# Mutating a minibinder against archaeal ribosomal protein eS6

The target, from archaeal small ribosomal subunit protein eS6: MSGEEELTYRINVSDPRTGKTTPVQLPPDKFRPFIGLKIGDVIDGSVVGMPGYKLKITGGTDKDGFPMRPDVHGGVKVRILLSGPPGFRPKRKGERRRKTVRGNVITEDIIQVNTVITKWPEEK

The starting 93-residue minibinder: EEIIPVKIKWSGDPEDQVEVEMSKSDLKRLLELMIRRFREQGNLDADVLEMLLNAVKTGKFFGDEPPYPLEPIEFTFSKKDKEVVKEALREVQ

Structure prediction before any mutation:
Amino acid sequence: MSGEEELTYRINVSDPRTGKTTPVQLPPDKFRPFIGLKIGDVIDGSVVGMPGYKLKITGGTDKDGFPMRPDVHGGVKVRILLSGPPGFRPKRKGERRRKTVRGNVITEDIIQVNTVITKWPEEK
Amino acid sequence: EEIIPVKIKWSGDPEDQVEVEMSKSDLKRLLELMIRRFREQGNLDADVLEMLLNAVKTGKFFGDEPPYPLEPIEFTFSKKDKEVVKEALREVQ
């Protein structure tokens, strides 16, 4: 069949009333509504099977483990590795420092999205 | 003139990669072209690219570290932007 693995996206839903966080796994076609949204956006909970809830996007992590930055607009990732002076003094031989910028917009490379419940269906 | 290796990848298309070497001057021109094109399209990636351009110009890069890379600069763009990015690469070279 296909030689490629299908990506699975994790949506963490934090409930401030209980203090618990519930992971929800989504296939790519169910993740599509998240693409293009940014940190701070509010999305209907129906996308994760929680109708009547509202979820606020608080962050995310890409497939390489880098977190989204809420203060940087955009979805492109830029990575620079520094291995010596003048910008970096390694403490050990071969040590490198990675500087990565990943903005606040969700892209296909984001595999984990953190959210918090901001509206519950029983409110009012 | 310093030569900077650049690697460009695309979200959702891991088999298509661009690896080039360019001068610092050409990198600045590349960034300026892409910023302009992305602004014209309303693409927020222009903001990230502008931060990198400013870091390159001022010697500061995401904090106290200078922008003198001894390793490749890696970009990962959405594959929908491939034409814009590749056209900018051709124009700089």
């Amino acid at each position: 069949m296909s030689g490629e693995e299908e990506l699975t996206y994790r949506i963490n839903v934090s409930d401030p009333r209980t203090g618990k966080t519930t992971p929800v796994q989504l296939p790519p076609d169910k993740f599509r509504p998240f693409i293009g949204l940014k940190i701070g956006d509010v999305i209907d909970g129906s996308v994760v099977g929680m109708p009547g809830y509202k979820l606020k996007i608080t962050g995310g992590t890409d497939k390489d483990g880098f977190p989204m930055r809420p203060d940087v607009h955009g979805g492109v990732k830029v990575r620079i590795l520094l291995s010596g002076p003048p910008g970096f003094r390694p403490k050990r031989k071969g040590e490198r420092r990675r500087k990565t910028v990943r903005g606040n917009v969700i892209t296909e490379d984001i595999i984990q999205v953190n959210t918090v419940i901001t509206k519950w269906p029983e409110e009012k | 003139e310093e030569i900077i290796p650049v690697k460009i990848k695309w979200s959702g298309d891991p088999e298509d990669q661009v690896e080039v070497e360019m001068s610092k001057s050409d990198l600045k021109r590349l960034l300026e072209l892409m910023i302009r094109r992305f602004r014209e399209q309303g693409n927020l990636d222009a903001d990230v690219l502008e931060m990198l351009l400013n870091a390159v110009k001022t010697g500061k890069f995401f904090g106290d570290e200078p922008p003198y890379p001894l390793e490749p600069i890696e970009f990962t763009f959405s594959k929908k932007d491939k034409e814009v990015v590749k056209e900018a690469l051709r124009e700089v070279q």

The site centres on a target strand running from Val76 to Ser83, which mixes hydrophobic and basic side chains. The binder lays its third strand alongside it, while its second helix and a loop meet the neighbouring surface. All structures and binding effects here are computed, not measured.

## 1. Threonine 76 to tyrosine

Binder Thr76, in the third strand, pairs backbones with target Lys77. Gain, loss or no change from mutating it to tyrosine?

Prediction: Loss. The design has no reliable pose, so the cause is unclear, and the start remains the running best.

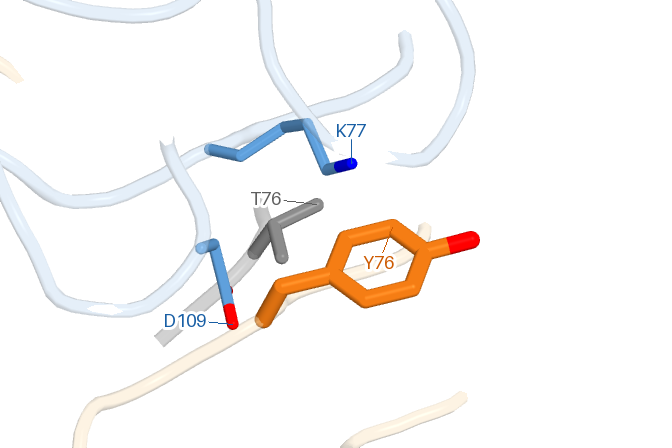
Threonine 76 to tyrosine near target Lys77 and Asp109, with the old side chain gray, the new one orange and target residues blue. Throughout, dashed lines are the polar contacts of just the one model drawn; the description keeps to bonds found in a majority of the models.

## 2. Glutamate 71 to valine

Binder Glu71, in the same strand, rests against target Leu81. With valine here, how does binding compare with the running best?

Prediction: It binds better, and the mutation is kept. Val71 touches target Leu81 and Leu82, while binder Asp64 gains a salt bridge to target Lys99. A hydrophobic, strand-favoring residue probably suits these leucines better than a charge.

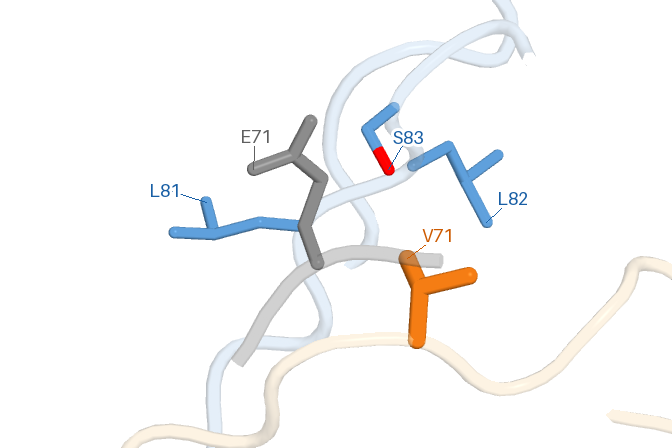
Glutamate 71 to valine near target Leu81, Leu82 and Ser83, with the old binder laid onto the new pose.

## 3. Aspartate 45 to phenylalanine, phenylalanine 62 to valine, tyrosine 68 to phenylalanine

Binder helix residue Asp45 hydrogen-bonds to the backbone of target Gly75 and Val76. In the binder's loop, Phe62 touches target Val101, and Tyr68 touches target Leu82. Would you expect these mutations to help engagement?

Prediction: No, they should hinder it greatly. No dependable pose emerges. Phenylalanine cannot replace aspartate's hydrogen bonds, but any of the three mutations could be responsible.

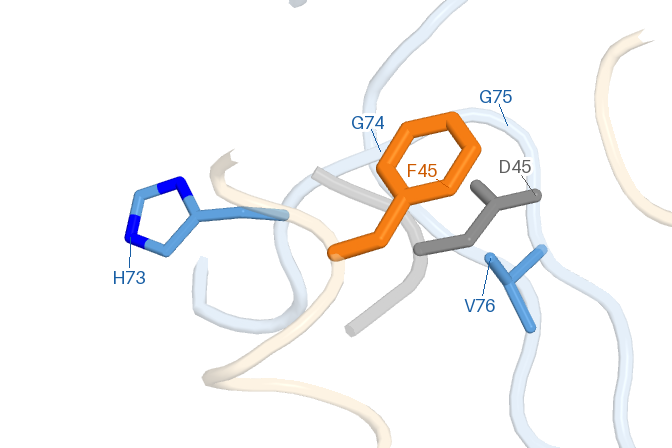
Aspartate 45 to phenylalanine near target His73 through Val76.

## 4. Phenylalanine 61 to glycine

Binder loop residue Phe61 lies against target Ile80, Lys99 and Val101. Is binding better with glycine, or not?

Prediction: It is far worse, with no convincing pose. Glycine removes the ring and adds flexibility, likely costing the loop a hydrophobic anchor.

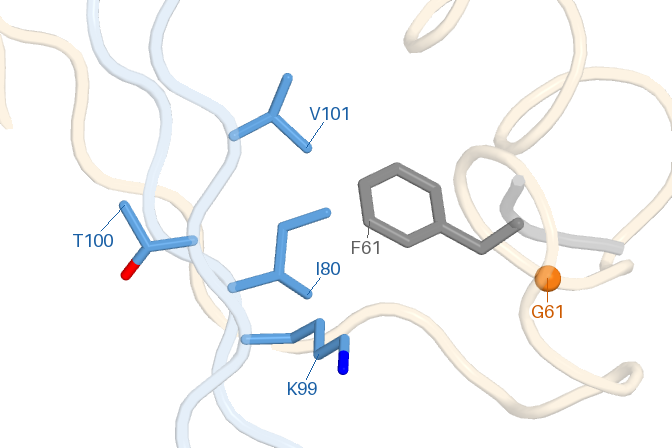
Phenylalanine 61 to glycine near target Ile80, Lys99 and Val101.

## 5. Aspartate 45 to serine, aspartate 47 to leucine, glutamate 74 to methionine

In the binder's helix, Asp45 bonds to the target backbone and Asp47 touches target His73. Binder Glu74 forms a backbone bond and a salt bridge with target Arg79. Does replacing all three compromise recognition?

Prediction: Yes, severely. The binder cannot be placed reliably. Removing three negative charges near a basic site may contribute, though their effects cannot be separated.

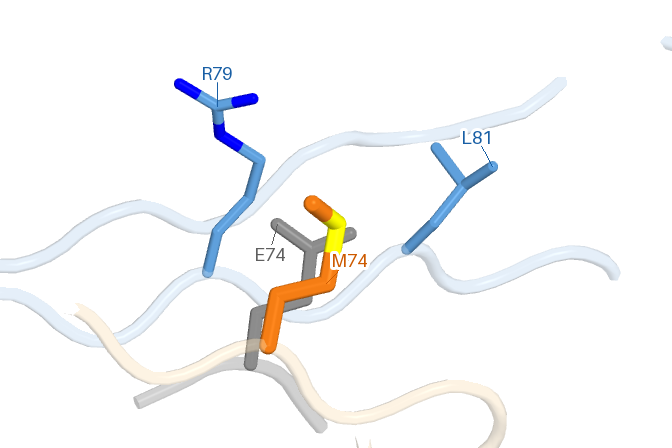
Glutamate 74 to methionine near target Arg79 and Leu81.

## 6. Proline 72 to tyrosine

Binder strand residue Pro72 touches target Leu81 and pairs with its backbone. Does tyrosine bring a gain, a loss or no change?

Prediction: A gain, giving a new running best. Tyr72 keeps both interactions, while binder Phe61 shifts toward target Leu82 and binder Tyr68 reaches target Ser83 and Gly84. Removing proline, which lacks a backbone NH, may make the strand more regular.

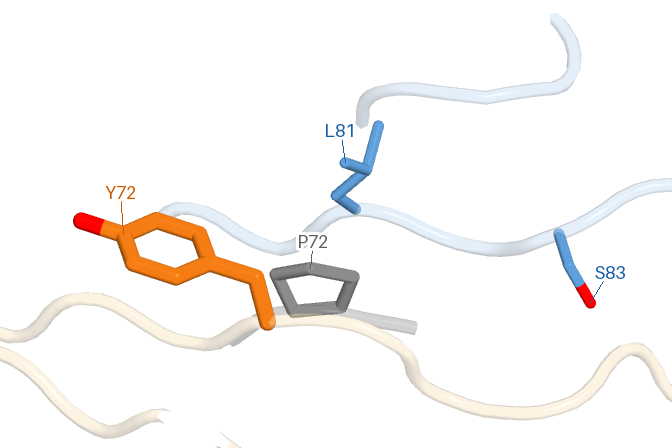
Proline 72 to tyrosine near target Leu81 and Ser83.

## 7. Valine 48 to phenylalanine

Binder helix residue Val48 touches target Gly74 and Val76. How does the phenylalanine design compare with the running best?

Prediction: It binds comparably and is set aside. The ring reaches target Val72, Val76, Val78, Val101 and Gly103, yet this wider contact brings no evident benefit.

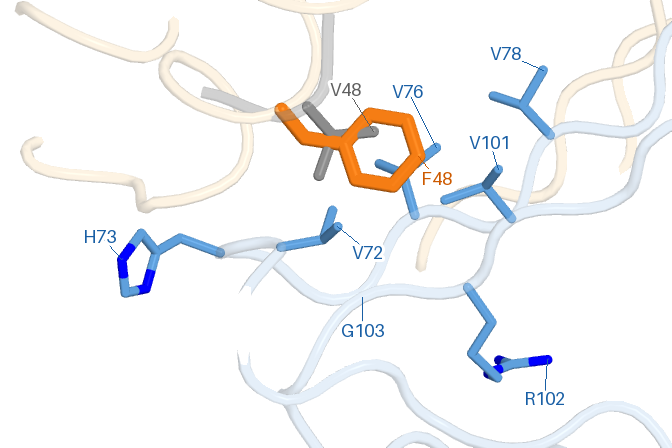
Valine 48 to phenylalanine near target Val72, Val76, Val78 and Val101.

## 8. Serine 11 to histidine, methionine 51 to phenylalanine, glutamate 65 to aspartate

Ser11, in the binder's first strand, touches target Glu108 and hydrogen-bonds to target Asp109. Binder Met51 grazes target Val72, and binder Glu65 brushes target Lys99. Should these mutations help engagement?

Prediction: No, they should hinder it. His11 keeps the hydrogen bond and adds one to target Gly75, but Phe51 and Asp65 make no lasting contact. The contacts single out no cause.

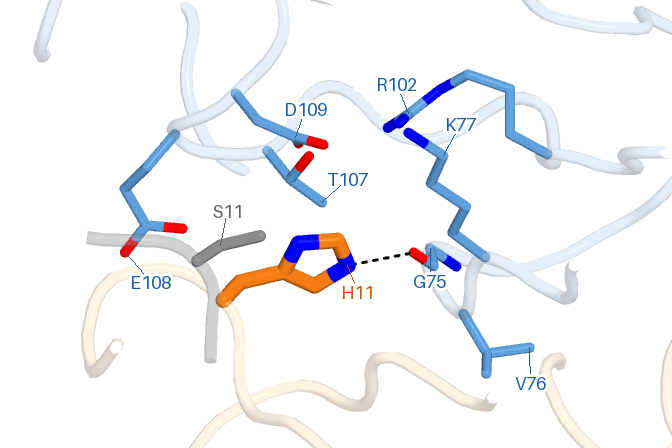
Serine 11 to histidine near target Gly75, Thr107 and Asp109.

## 9. Valine 48 to leucine, glutamate 74 to valine, phenylalanine 77 to valine

Binder Val48 and Phe77 both touch target Val76, while binder Glu74 lies along target Arg79. Is binding better after these mutations, or not?

Prediction: It is worse. Leu48 reaches more target valines, but Val74 keeps only its backbone bond and Val77 loses steady contact. Losses along the strand may outweigh the added helix packing.

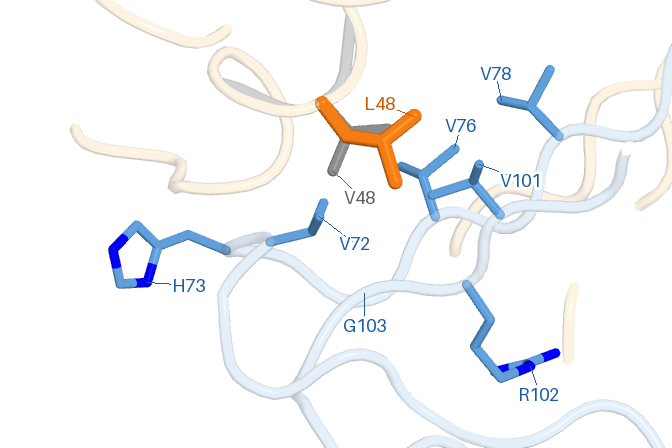
Valine 48 to leucine near target Val72, Val76, Val78 and Val101.

## 10. Threonine 76 to tyrosine

With Val71 and Tyr72 now in the binder, its Thr76 still pairs with target Lys77. Does tyrosine compromise recognition in this setting?

Prediction: Yes, it does. Tyr76 keeps the backbone bond and leans on the lysine, so local contacts do not explain the loss. Threonine's branched side chain may support the strand better.

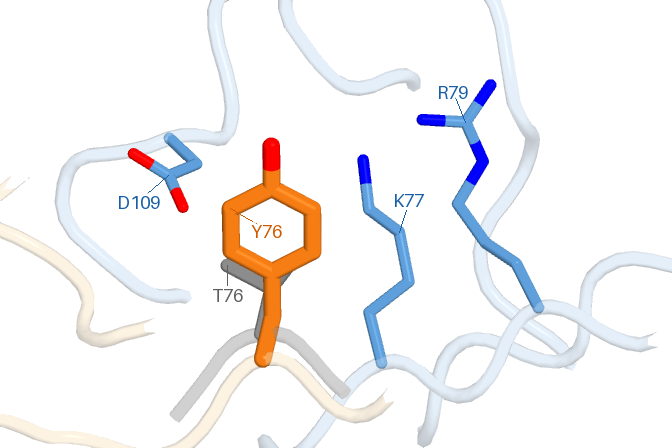
Threonine 76 to tyrosine near target Lys77, Arg79 and Asp109.

## 11. Phenylalanine 75 to tyrosine

Binder strand residue Phe75 sits against target Val78. Gain, loss or no change from adding tyrosine's hydroxyl?

Prediction: A large loss. Tyr75 still touches that valine, but binder Ile73 no longer does. The hydroxyl probably fits poorly in tight hydrophobic surroundings.

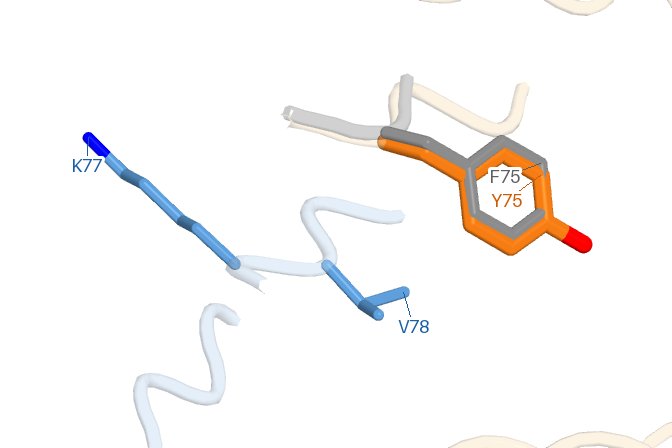
Phenylalanine 75 to tyrosine near target Lys77 and Val78.

## 12. Isoleucine 73 to tyrosine

Binder strand residue Ile73 spans target Val78 and Ile80. With tyrosine here, how does binding compare with the running best?

Prediction: It binds far worse. Tyr73 touches only target Ile80, and the binder's loop contacts shift. The ring seems to be a poor shape for this space.

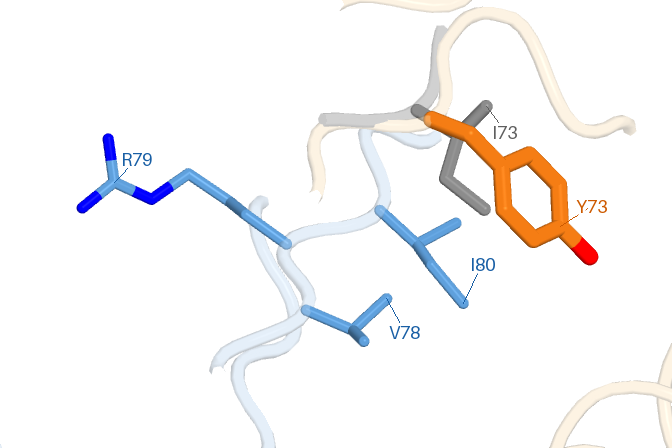
Isoleucine 73 to tyrosine near target Val78, Arg79 and Ile80.

## 13. Phenylalanine 77 to tyrosine

Binder strand residue Phe77 rests on target Val76. Would you expect tyrosine to help engagement?

Prediction: No, it should hinder it greatly. No trustworthy pose emerges, so the cost of burying a hydroxyl is only a possible explanation.

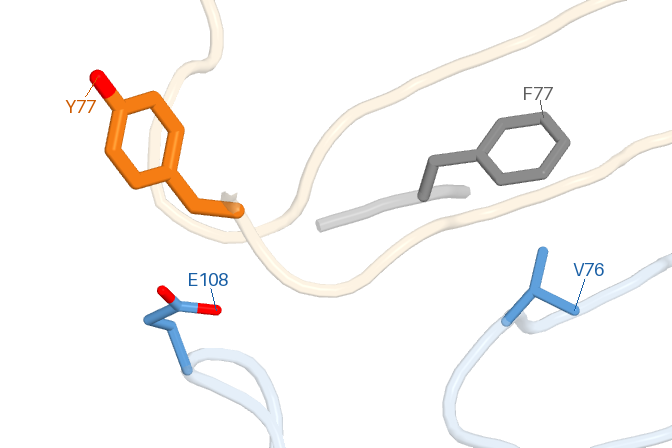
Phenylalanine 77 to tyrosine near target Val76 and Glu108, with the variant laid onto the earlier design's pose.

## 14. Leucine 70 to lysine

Binder strand residue Leu70 nestles against target Ile80 and Leu82. Is binding better with lysine, or not?

Prediction: It is far worse. Lys70 makes backbone hydrogen bonds with target Ser83 but gives up both hydrophobic contacts. A charge likely suits this nonpolar patch badly.

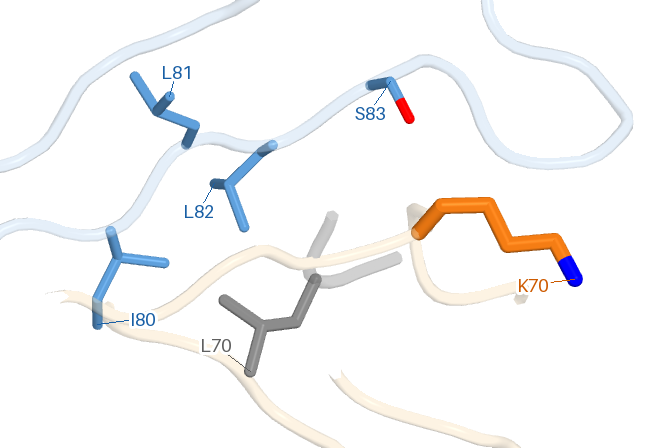
Leucine 70 to lysine near target Ile80, Leu82 and Ser83.

## 15. Leucine 52 to isoleucine, isoleucine 73 to valine, phenylalanine 75 to tryptophan

The binder's Leu52, from the helix, and its Ile73 and Phe75, from the strand, converge on target Val78. Do these mutations compromise recognition?

Prediction: Yes, severely. Ile52 and Trp75 still touch that valine, and Trp75 adds target Val76, but Val73 reaches only target Ile80. All three remain hydrophobic, suggesting that shape matters too.

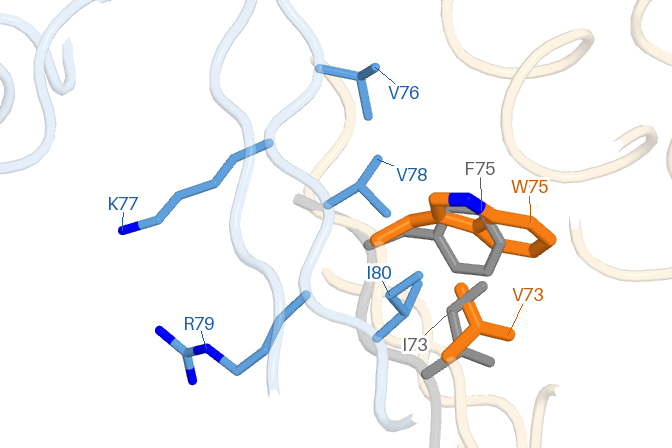
Isoleucine 73 to valine and phenylalanine 75 to tryptophan near target Val76, Val78 and Ile80.

## 16. Aspartate 47 to tyrosine

Binder helix residue Asp47 touches target His73. Gain, loss or no change from tyrosine?

Prediction: No appreciable change, so the running best stands. Tyr47 touches the same histidine, suggesting that this contact does not need a negative charge.

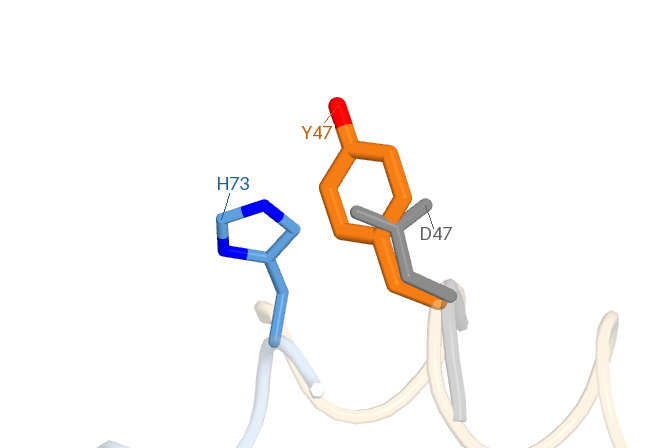
Aspartate 47 to tyrosine near target His73.

## 17. Aspartate 45 to asparagine, valine 48 to phenylalanine, proline 69 to valine

Binder Asp45 bonds to the backbone of target Gly75 and Val76, binder Val48 touches target Gly74 and Val76, and binder Pro69 pairs with target Ser83. How does this design compare with the running best?

Prediction: It binds far better, and all three mutations are kept. Asn45 retains the bond to target Gly75, Phe48 covers target His73 and the nearby valines, and Val69 keeps the strand pairing. Phe48 alone makes little difference, so the gain presumably needs at least one of the other mutations, perhaps through removing another strand proline.

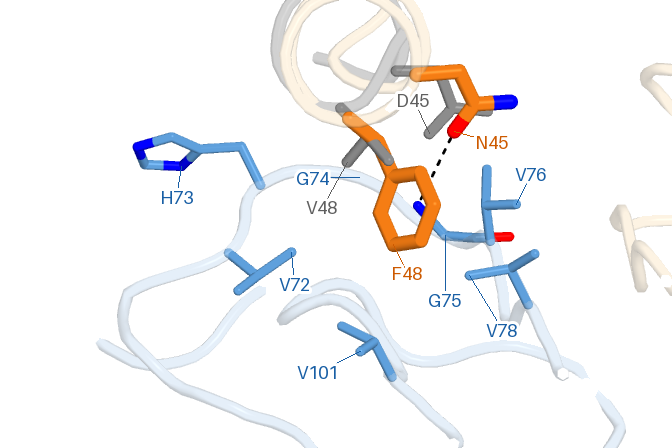
Valine 48 to phenylalanine and aspartate 45 to asparagine near target His73, Gly75, Val76 and Val101.

## What the target wants

Design 17 is the overall best and is predicted to bind far better than the start. It carries Asn45, Phe48, Val69, Val71 and Tyr72.

Its sequence: EEIIPVKIKWSGDPEDQVEVEMSKSDLKRLLELMIRRFREQGNLNADFLEMLLNAVKTGKFFGDEPPYVLVYIEFTFSKKDKEVVKEALREVQ

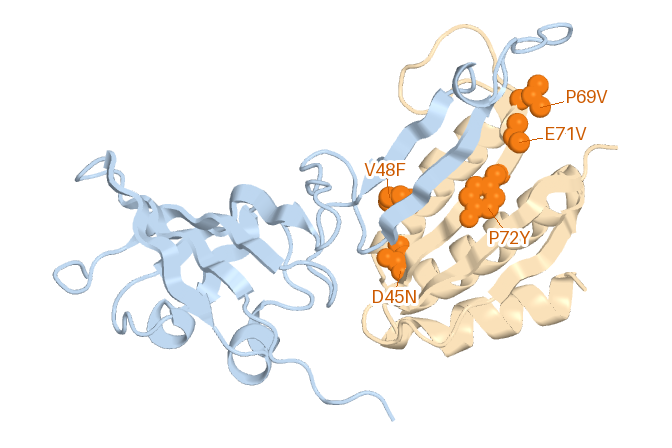
The final complex, with the target pale blue, the binder pale orange and the mutated side chains as orange spheres.

The predictions favor a binder strand that pairs with the target backbone from Lys77 to Ser83. Strand-forming residues suit it: valine at binder position 71, tyrosine over proline at 72, threonine over tyrosine at 76, and possibly valine at 69.

They also favor closely fitted hydrophobic side chains, with binder Leu70, Ile73, Phe75, Phe77 and the loop's Phe61 covering target Val76, Val78, Ile80 and Leu82. In the binder's helix, a small hydrogen-bonding residue such as asparagine or aspartate appears to suit position 45, though it is never mutated alone, while 47 and 48 tolerate aromatic rings.

The changes they disfavor in the binder include hydroxyls on the rings at 75 and 77, tyrosine at 73, lysine at 70 and glycine at 61.